# Editing a minibinder against segregation and condensation protein B

The target is bacterial segregation and condensation protein B: MLTIDEITNVIEGILFLSPTPVKIDDIAEHLNVDASLVGEAMERLRARSEGGGLEVLKTAGGWEMATRSEYVEHLRAFFGGLDRSRLSRASLETMAIIAYQQPVTRGAIEALRGVNSAGTIKSLLDKGLIRISGREDAPGRPFLFSTTPDFLSYLGLDKLADLPPLETYDSKV

The starting binder is: SKEKEEQKEKAMEKVESLKKSLQKKLAKVEKNSDDGDGEVTEKIKEHLEMQIEFFDVLLKIIEQ

Folding the sequences together gives this model.
């Protein structure tokens, strides 16, 4: 049986590797130990993280490890101040259409929006939120656009199915 | 038809639920940020607000 020290170390590794928050119950099930013991180990990990460069946070989705906020300006400077800044409303409109109509052409996007969409498509491509997923078998062989895994991360979603099935309501039916 | 209207309403309810979940997360960030850097907290809030705005856009699309 794992000791509380060993459980604490395993939890540290889990949180370090996990791209999303982790729930106490999932850890307890995996390790086949009581959830209260995992909770105790989690608090122990949080306490021993004090004074270091990392911290353990409880969020709505579970527990996660993050860099300590006290050092954020140094980290931002090291990574060049990368700004995952706000998409314009026009880009959000284009992205929503692509998410539900993918694979979809620029012409189809423009038909739905009623305006030129070259700029918003370019912006989304540059940010890695959409990709060219093929070409339509039609005159001109126009590019088809689809979302990327980064789109899901950007919206805080696990999978496309987390979005309601809009295609059922907007399709030919 | 009533079935198509009901499915539309169900989709809107699901999007509203996703939006509310994000709004709860935003509220928690604001409560838990007392000891954090204001600039980092502001960027997190802006990102959550952008996510919420995406779902507002999606609601408009569903309404059509």
């Amino acid at each position: 049986m794992l000791t509380i020290d060993e459980i604490t170390n395993v939890i540290e590794g889990i949180l370090f590797l996990s791209p999303t928050p982790v729930k106490i119950d999932d850890i307890a099930e995996h390790l086949n130990v009581d959830a209260s013991l995992v909770g105790e180990a989690m608090e122990r990990l949080r306490a021993r993280s004090e004074g270091g460069g990392l911290e353990v946070l409880k969020t709505a989705g579970g527990w996660e490890m993050a860099t300590r906020s006290e050092y954020v300006e140094h980290l931002r400077a090291f990574f060049g101040g990368l700004d995952r800044s706000r998409l314009s409303r026009a880009s959000l409109e284009t992205m929503a259409i692509i998410a539900y109509q993918q694979p979809v052409t620029r012409g189809a996007i423009e038909a739905l929006r009623g305006v030129n969409s070259a700029g918003t498509i370019k912006s989304l491509l540059d940010k890695g939120l959409i990709r060219i997923s093929g070409r339509e078998d039609a005159p001109g062989r126009p590019f088809l656009f689809s979302t990327t895994p980064d789109f899901l991360s950007y919206l805080g979603l696990d999978k496309l199915a987390d979005l309601p099935p809009l295609e059922t309501y907007d399709s030919k039916v | 038809s009533k079935e198509k209207e009901e499915q539309k309403e169900k989709a809107m309810e699901k999007v509203e639920s996703l939006k509310k979940s994000l709004q709860k997360k935003l509220a928690k960030v604001e409560k838990n940020s007392d000891d954090g850097d204001g600039e980092v907290t502001e960027k997190i809030k802006e990102h959550l607000e952008m996510q919420i705005e995406f779902f507002d856009v999606l609601l408009k699309i569903i309404e059509q």

All structures and outcomes here are computed predictions, not measurements.

1. True or false: with A11E, F54L and F55V, the binder holds the target less well than the incumbent, initially the starting design. Prediction: true. The variant has no reliable placement. In the incumbent, Ala11 touches target Pro164, Phe55 meets target Leu163, and Phe54 sits among the target's Leu92, Met95, Ala96, Phe151 and Leu155. Shrinking both aromatics may underfill this hydrophobic surface, though the new charge could also matter.

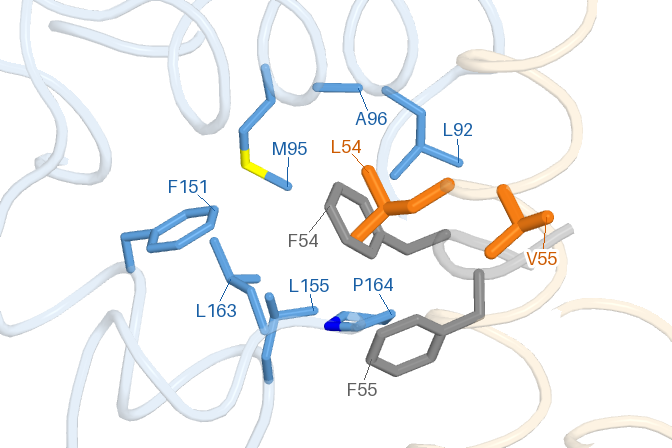
F54L and F55V near target Leu92, Phe151 and Leu163, with old side chains gray, new ones orange and target residues blue. Throughout, dashed lines are the polar contacts of just the one model drawn; the text follows the consensus of the predictions, so the two can differ.

2. After K8D, K43L and F54M, how well does the binder bind? Prediction: probably less well, with no dependable pose. Lys8 has no lasting partner and Lys43 only grazes target Asp83, so suspicion falls on replacing the well-packed Phe54 ring with flexible methionine.

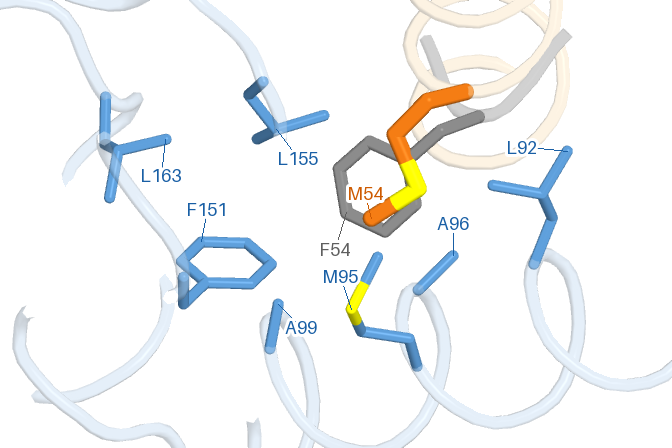
F54M beside target Met95, Phe151 and Leu155.

3. Is the effect of E53Q and L58G on affinity positive, negative or null? Prediction: negative, and the binder's placement becomes uncertain. Glutamine lacks the charge Glu53 uses to pair with target Arg86 and Arg89. Glycine removes the side chain resting on target Tyr100 and tends to destabilize helices. Either could be responsible.

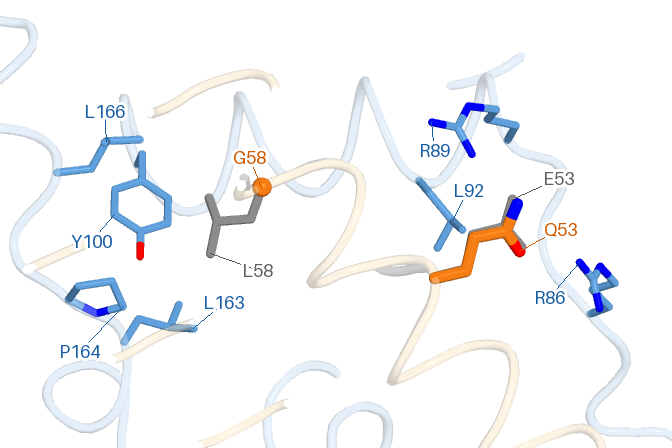
E53Q and L58G, overlaid on the earlier pose, near target Arg86, Arg89 and Tyr100.

4. How does a binder with K4M, K8R and F54M compare with the incumbent? Prediction: it probably underperforms, without a trustworthy pose. Lys4 merely brushes target Tyr169, and Lys8 has no steady contact. F54M has now fared poorly with different companions, strengthening the case for the ring.

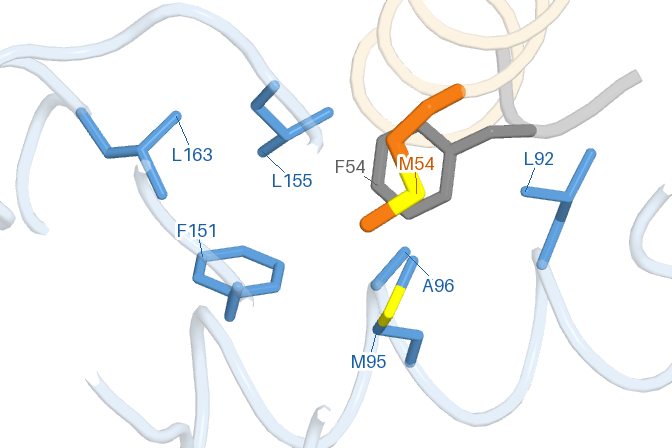
F54M among target Leu92, Ala96 and Phe151.

5. If the binder carried L58M and I61M, would binding strengthen? Prediction: no, it would stay about the same. Met58 keeps target Tyr100 and adds Leu163. Met61 lies against target Ala96, Ile97 and Tyr100, where isoleucine only skimmed the first two. The added packing brings no clear gain, so the incumbent stays.

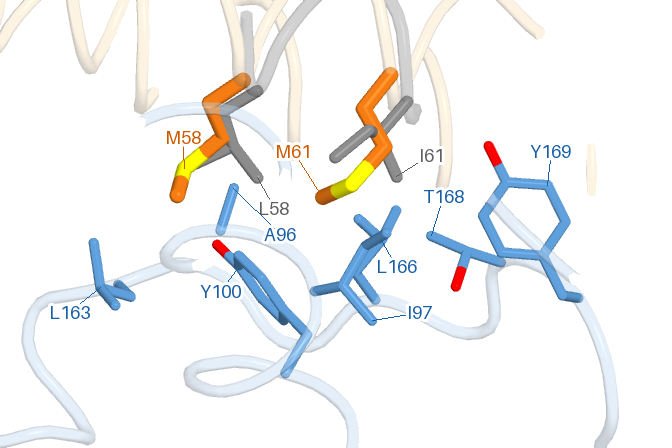
L58M and I61M near target Ala96, Ile97, Tyr100 and Leu163.

6. True or false: K4F, K28H and E39Y weaken binding. Prediction: false; it is about as strong. The pose shifts, but none of the new side chains finds a steady partner, and little is lost beyond Lys4's faint touch on target Tyr169. The edits are set aside.

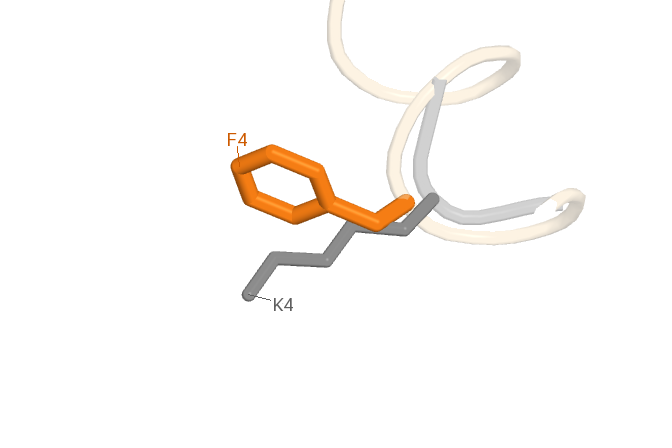
K4F, with the old binder overlaid on the new pose and no target residue close enough to draw.

7. How well does the binder bind after D35N and V40Y? Prediction: probably about as well as before. Neither position originally has a steady contact, and Asn35 gains none. Tyr40 hydrogen-bonds to target His74 and packs against it and Ala77, while binder Ile44 reaches target Glu73. These additions do not displace the incumbent.

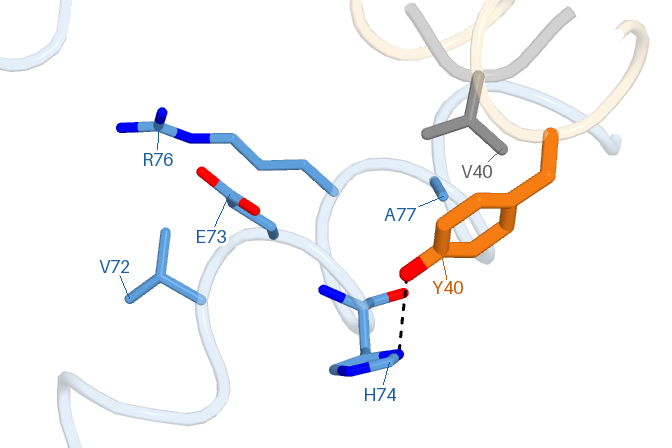
V40Y near target His74 and Ala77.

8. Do N32D, Q51N and F54W have a positive, negative or null effect on affinity? Prediction: negative, with no credible docking. Asn32 has no steady partner, but Gln51 hydrogen-bonds to the backbone of target Tyr154 and touches Leu155. Shorter asparagine may not reach, and tryptophan may overfill Phe54's pocket.

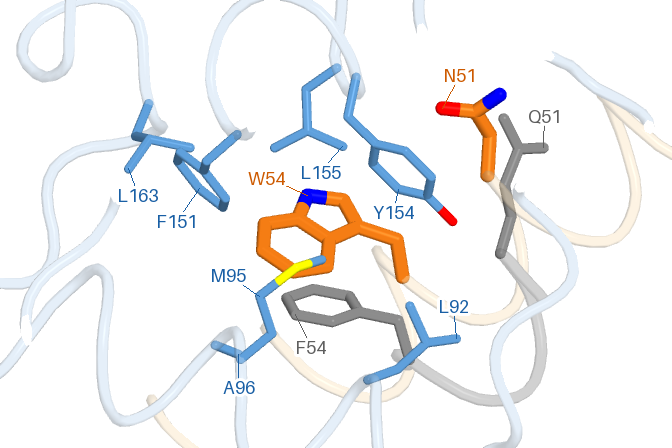
Q51N and F54W near target Phe151, Tyr154 and Leu155.

9. How do A11Y, K14L and V40M fare against the incumbent? Prediction: they probably underperform, leaving the pose unresolved. Ala11 and Lys14 both rest on target Pro164, with Lys14 also against Asp162; Val40 has no steady contact. Tyrosine may crowd the proline, as glutamate may have in round 1.

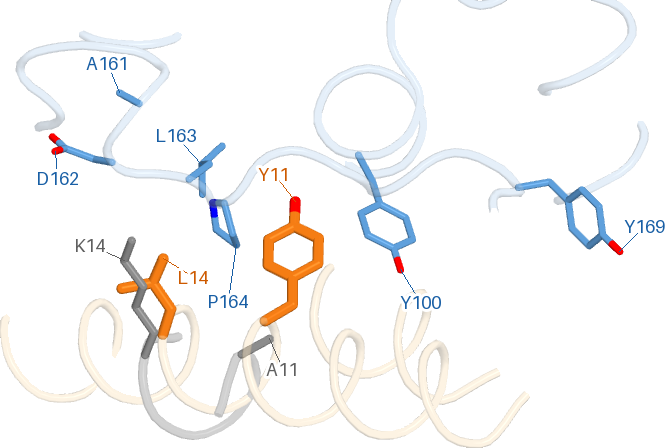
A11Y and K14L near target Asp162 and Pro164.

10. Would K43Y and F54L strengthen binding? Prediction: no, it would weaken, and no convincing pose emerges. Lys43 has only marginal contact with target Asp83 to lose. Leucine preserves hydrophobicity at position 54 but probably cannot replace the ring's broad, flat surface.

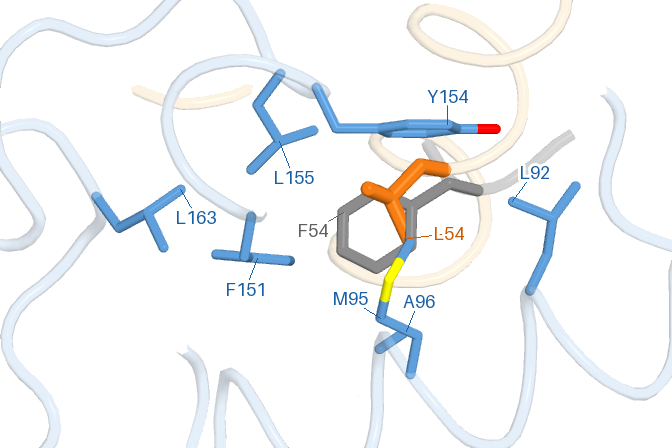
F54L beside target Leu92, Met95 and Phe151.

11. True or false: with E53R, F54M and V57Y, the binder binds less well. Prediction: true, and its position is uncertain. Arg53 puts positive charge where glutamate paired with target Arg86 and Arg89. Phe54's ring disappears, and tyrosine brings bulk where Val57 fits against target Arg89, Leu92 and Glu93. Each is a plausible cause.

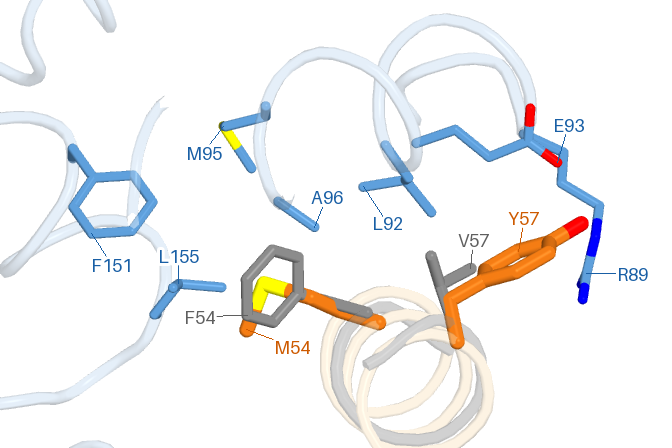
F54M and V57Y, overlaid on the earlier pose, near target Arg89, Leu92 and Phe151.

12. After D34H, D35K and K43L, how well does the binder bind? Prediction: probably far better, making this the new incumbent. The pose shifts, and two previously unengaged positions at the end of the first helix join the interface. His34 packs against target Pro19 and Glu64 and hydrogen-bonds to Pro19's backbone. Lys35 bonds to the backbones of target Leu15, Phe16 and Ser18, whose carbonyls should suit lysine better than aspartate, and pairs its own backbone with Thr67's. Leu43 settles against target Phe79 and Asp83.

Binder Asp37 and Glu39 now engage target Arg76, and Val40 meets target Leu75, while Glu53 releases target Arg86 and Val57 leaves target Leu92. The broader interface probably explains the gain, though no single edit can be credited.

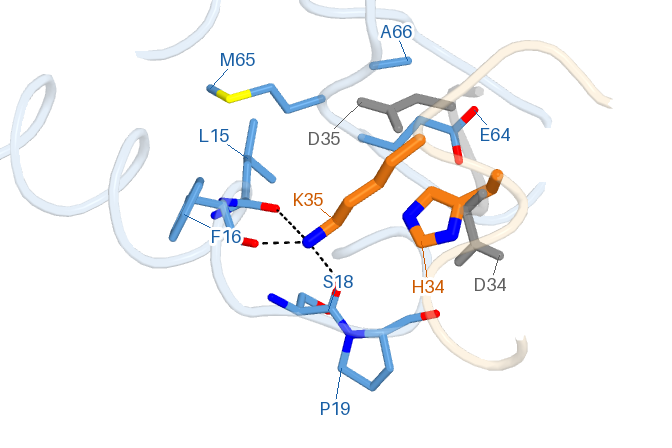
D34H and D35K, with the old binder overlaid on the new pose, near target Leu15, Phe16, Ser18, Pro19 and Glu64.

13. Is the effect of M50Q and V57L on affinity positive, negative or null? Prediction: positive, and this becomes the incumbent. Gln50 retains methionine's packing on target Arg86, Leu87 and Leu92, adding hydrogen bonds to Tyr154 and Leu87's backbone. Leu57 trades target Arg89 and Ala96 for Leu92, which binder Phe54 releases. Glutamine's amide seems suited to this partly polar site, but either edit could supply the gain.

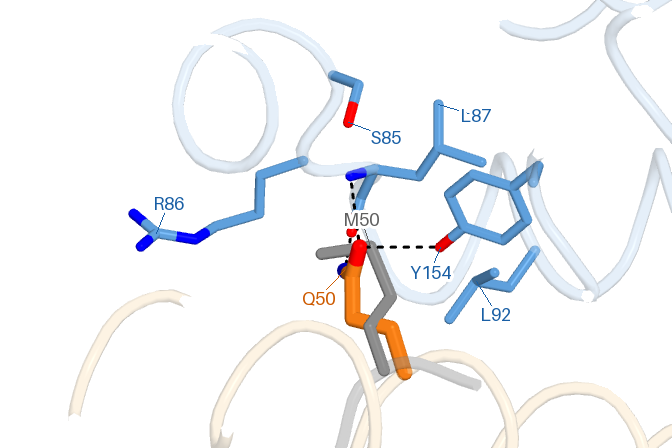
M50Q near target Arg86, Leu87, Leu92 and Tyr154.

14. How does a binder with I44Y and K60L compare with the incumbent? Prediction: it probably underperforms. Tyr44 touches target Phe79 as isoleucine did, and Leu60 removes a like charge near target Arg89. However, binder Lys31 loses target Pro19 and His34 loses target Glu64, although Lys35 gains packing on target Phe16. The larger ring may disturb this patch.

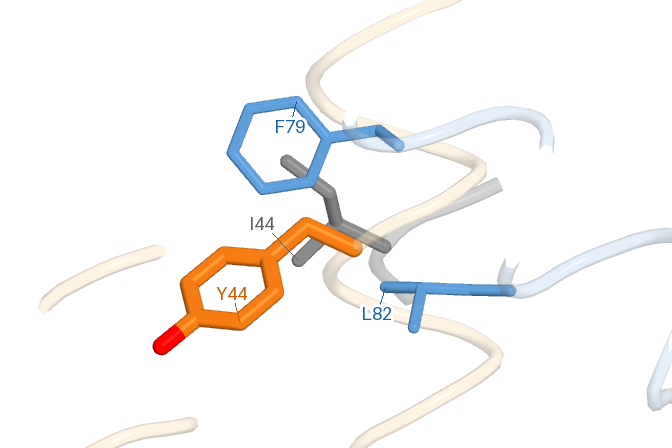
I44Y beside target Phe79 and Leu82.

15. If the binder carried E5Q, Q7W and L43R, would binding strengthen? Prediction: no, it would weaken. Position 5 stays unengaged, while Trp7 gains contacts with target Tyr100, Pro165 and Glu167. Arg43 keeps target Asp83 but loses Phe79, suggesting that leucine's hydrophobic packing matters more than tryptophan's additions.

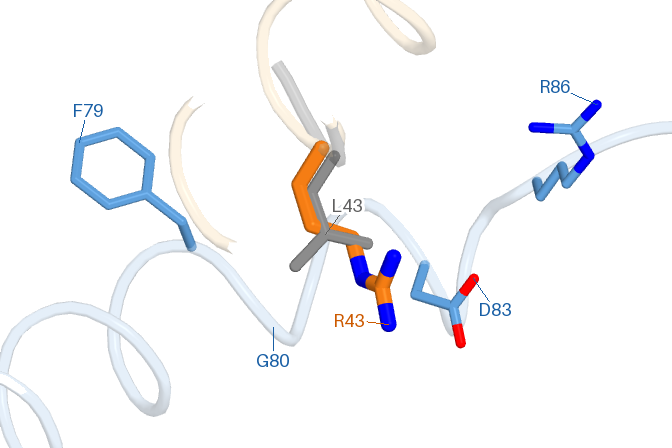
L43R near target Phe79 and Asp83.

16. True or false: K4I and E39K weaken binding. Prediction: false; it holds about level, and the incumbent stays. Position 4 remains unengaged. Lys39 still packs against target Arg76 but loses glutamate's salt bridge, which appears dispensable, perhaps because binder Asp37 also pairs with that arginine.

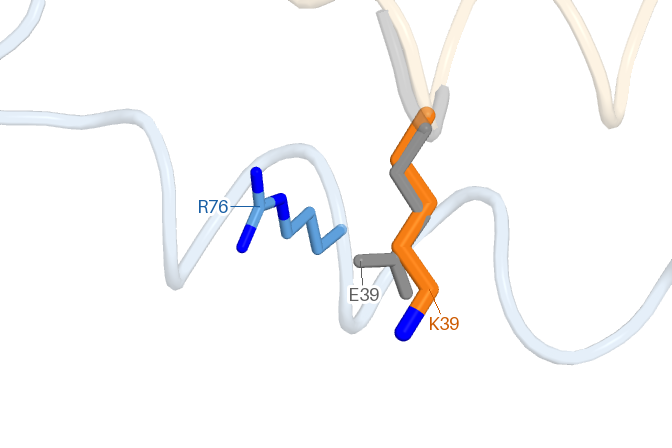
E39K beside target Arg76.

17. How well does the binder bind after E3T, K14A and I61V? Prediction: probably about as well, so the edits are not kept. Position 3 has no steady partner. Ala14 loses lysine's hydrogen bond to target Asp162's backbone but keeps Pro164, and Val61 still meets target Ala96, Ile97 and Tyr100. Smaller side chains apparently suffice here.

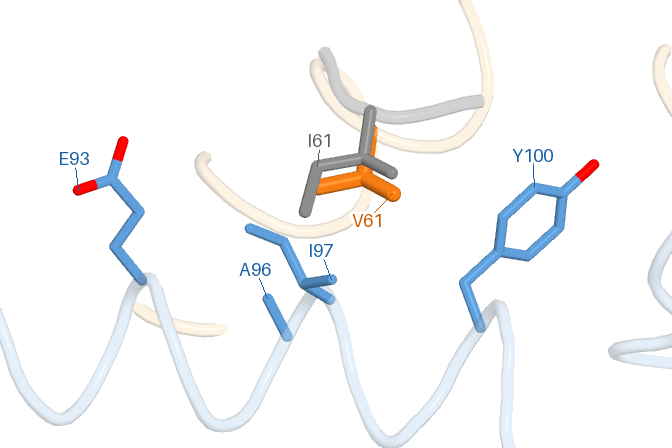
I61V near target Ala96, Ile97 and Tyr100.

18. Do V40I, H47N and E53R have a positive, negative or null effect on affinity? Prediction: strongly negative. Ile40 keeps valine's contacts with target Leu75, Arg76 and Phe79. Asn47 loses histidine's packing and hydrogen bond with target Tyr154, and Arg53 turns a salt bridge with target Arg89 into a like-charge encounter. Binder Leu43 also loses target Phe79. These losses probably compound.

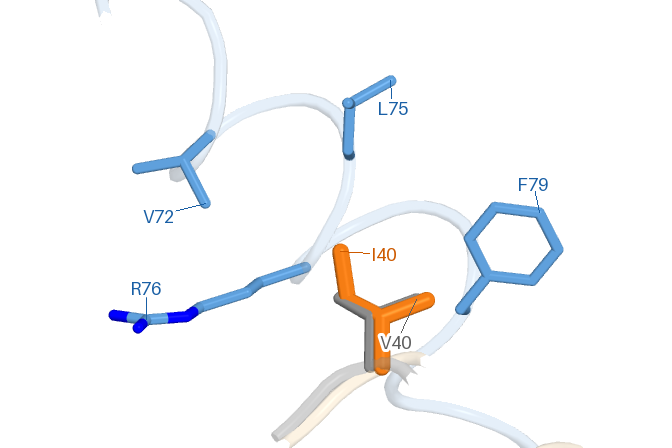
V40I near target Leu75, Arg76 and Phe79.

The best design comes from round 13, carries D34H, D35K, K43L, M50Q and V57L, and is predicted to bind far better than the start: SKEKEEQKEKAMEKVESLKKSLQKKLAKVEKNSHKGDGEVTELIKEHLEQQIEFFDLLLKIIEQ

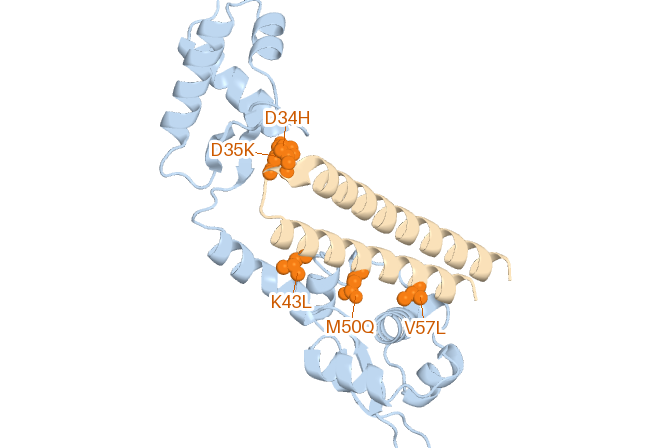
The final complex, with target pale blue, binder pale orange and side chains differing from the start as orange spheres.

The predictions favor a hydrophobic binder face built around Phe54, against target Met95, Ala96, Phe151 and Leu155. Nonpolar side chains at binder positions 55, 57, 58 and 61 extend it toward target Leu163, Leu92 and Tyr100. Binder His47, Gln50 and Gln51 supply hydrogen bonds around target Tyr154, and an acid at 53 complements target Arg89. The largest predicted gain comes with His34 and Lys35 at the target's Leu15–Pro19 stretch, together with Leu43 against target Phe79.

The predictions disfavor replacing Phe54, removing or reversing Glu53's charge, enlarging Ala11 or Ile44, shortening His47 or Gln51 to asparagine, and placing arginine at 43 or glycine at 58. Each was tried only alongside other edits, so these cautions are inferences.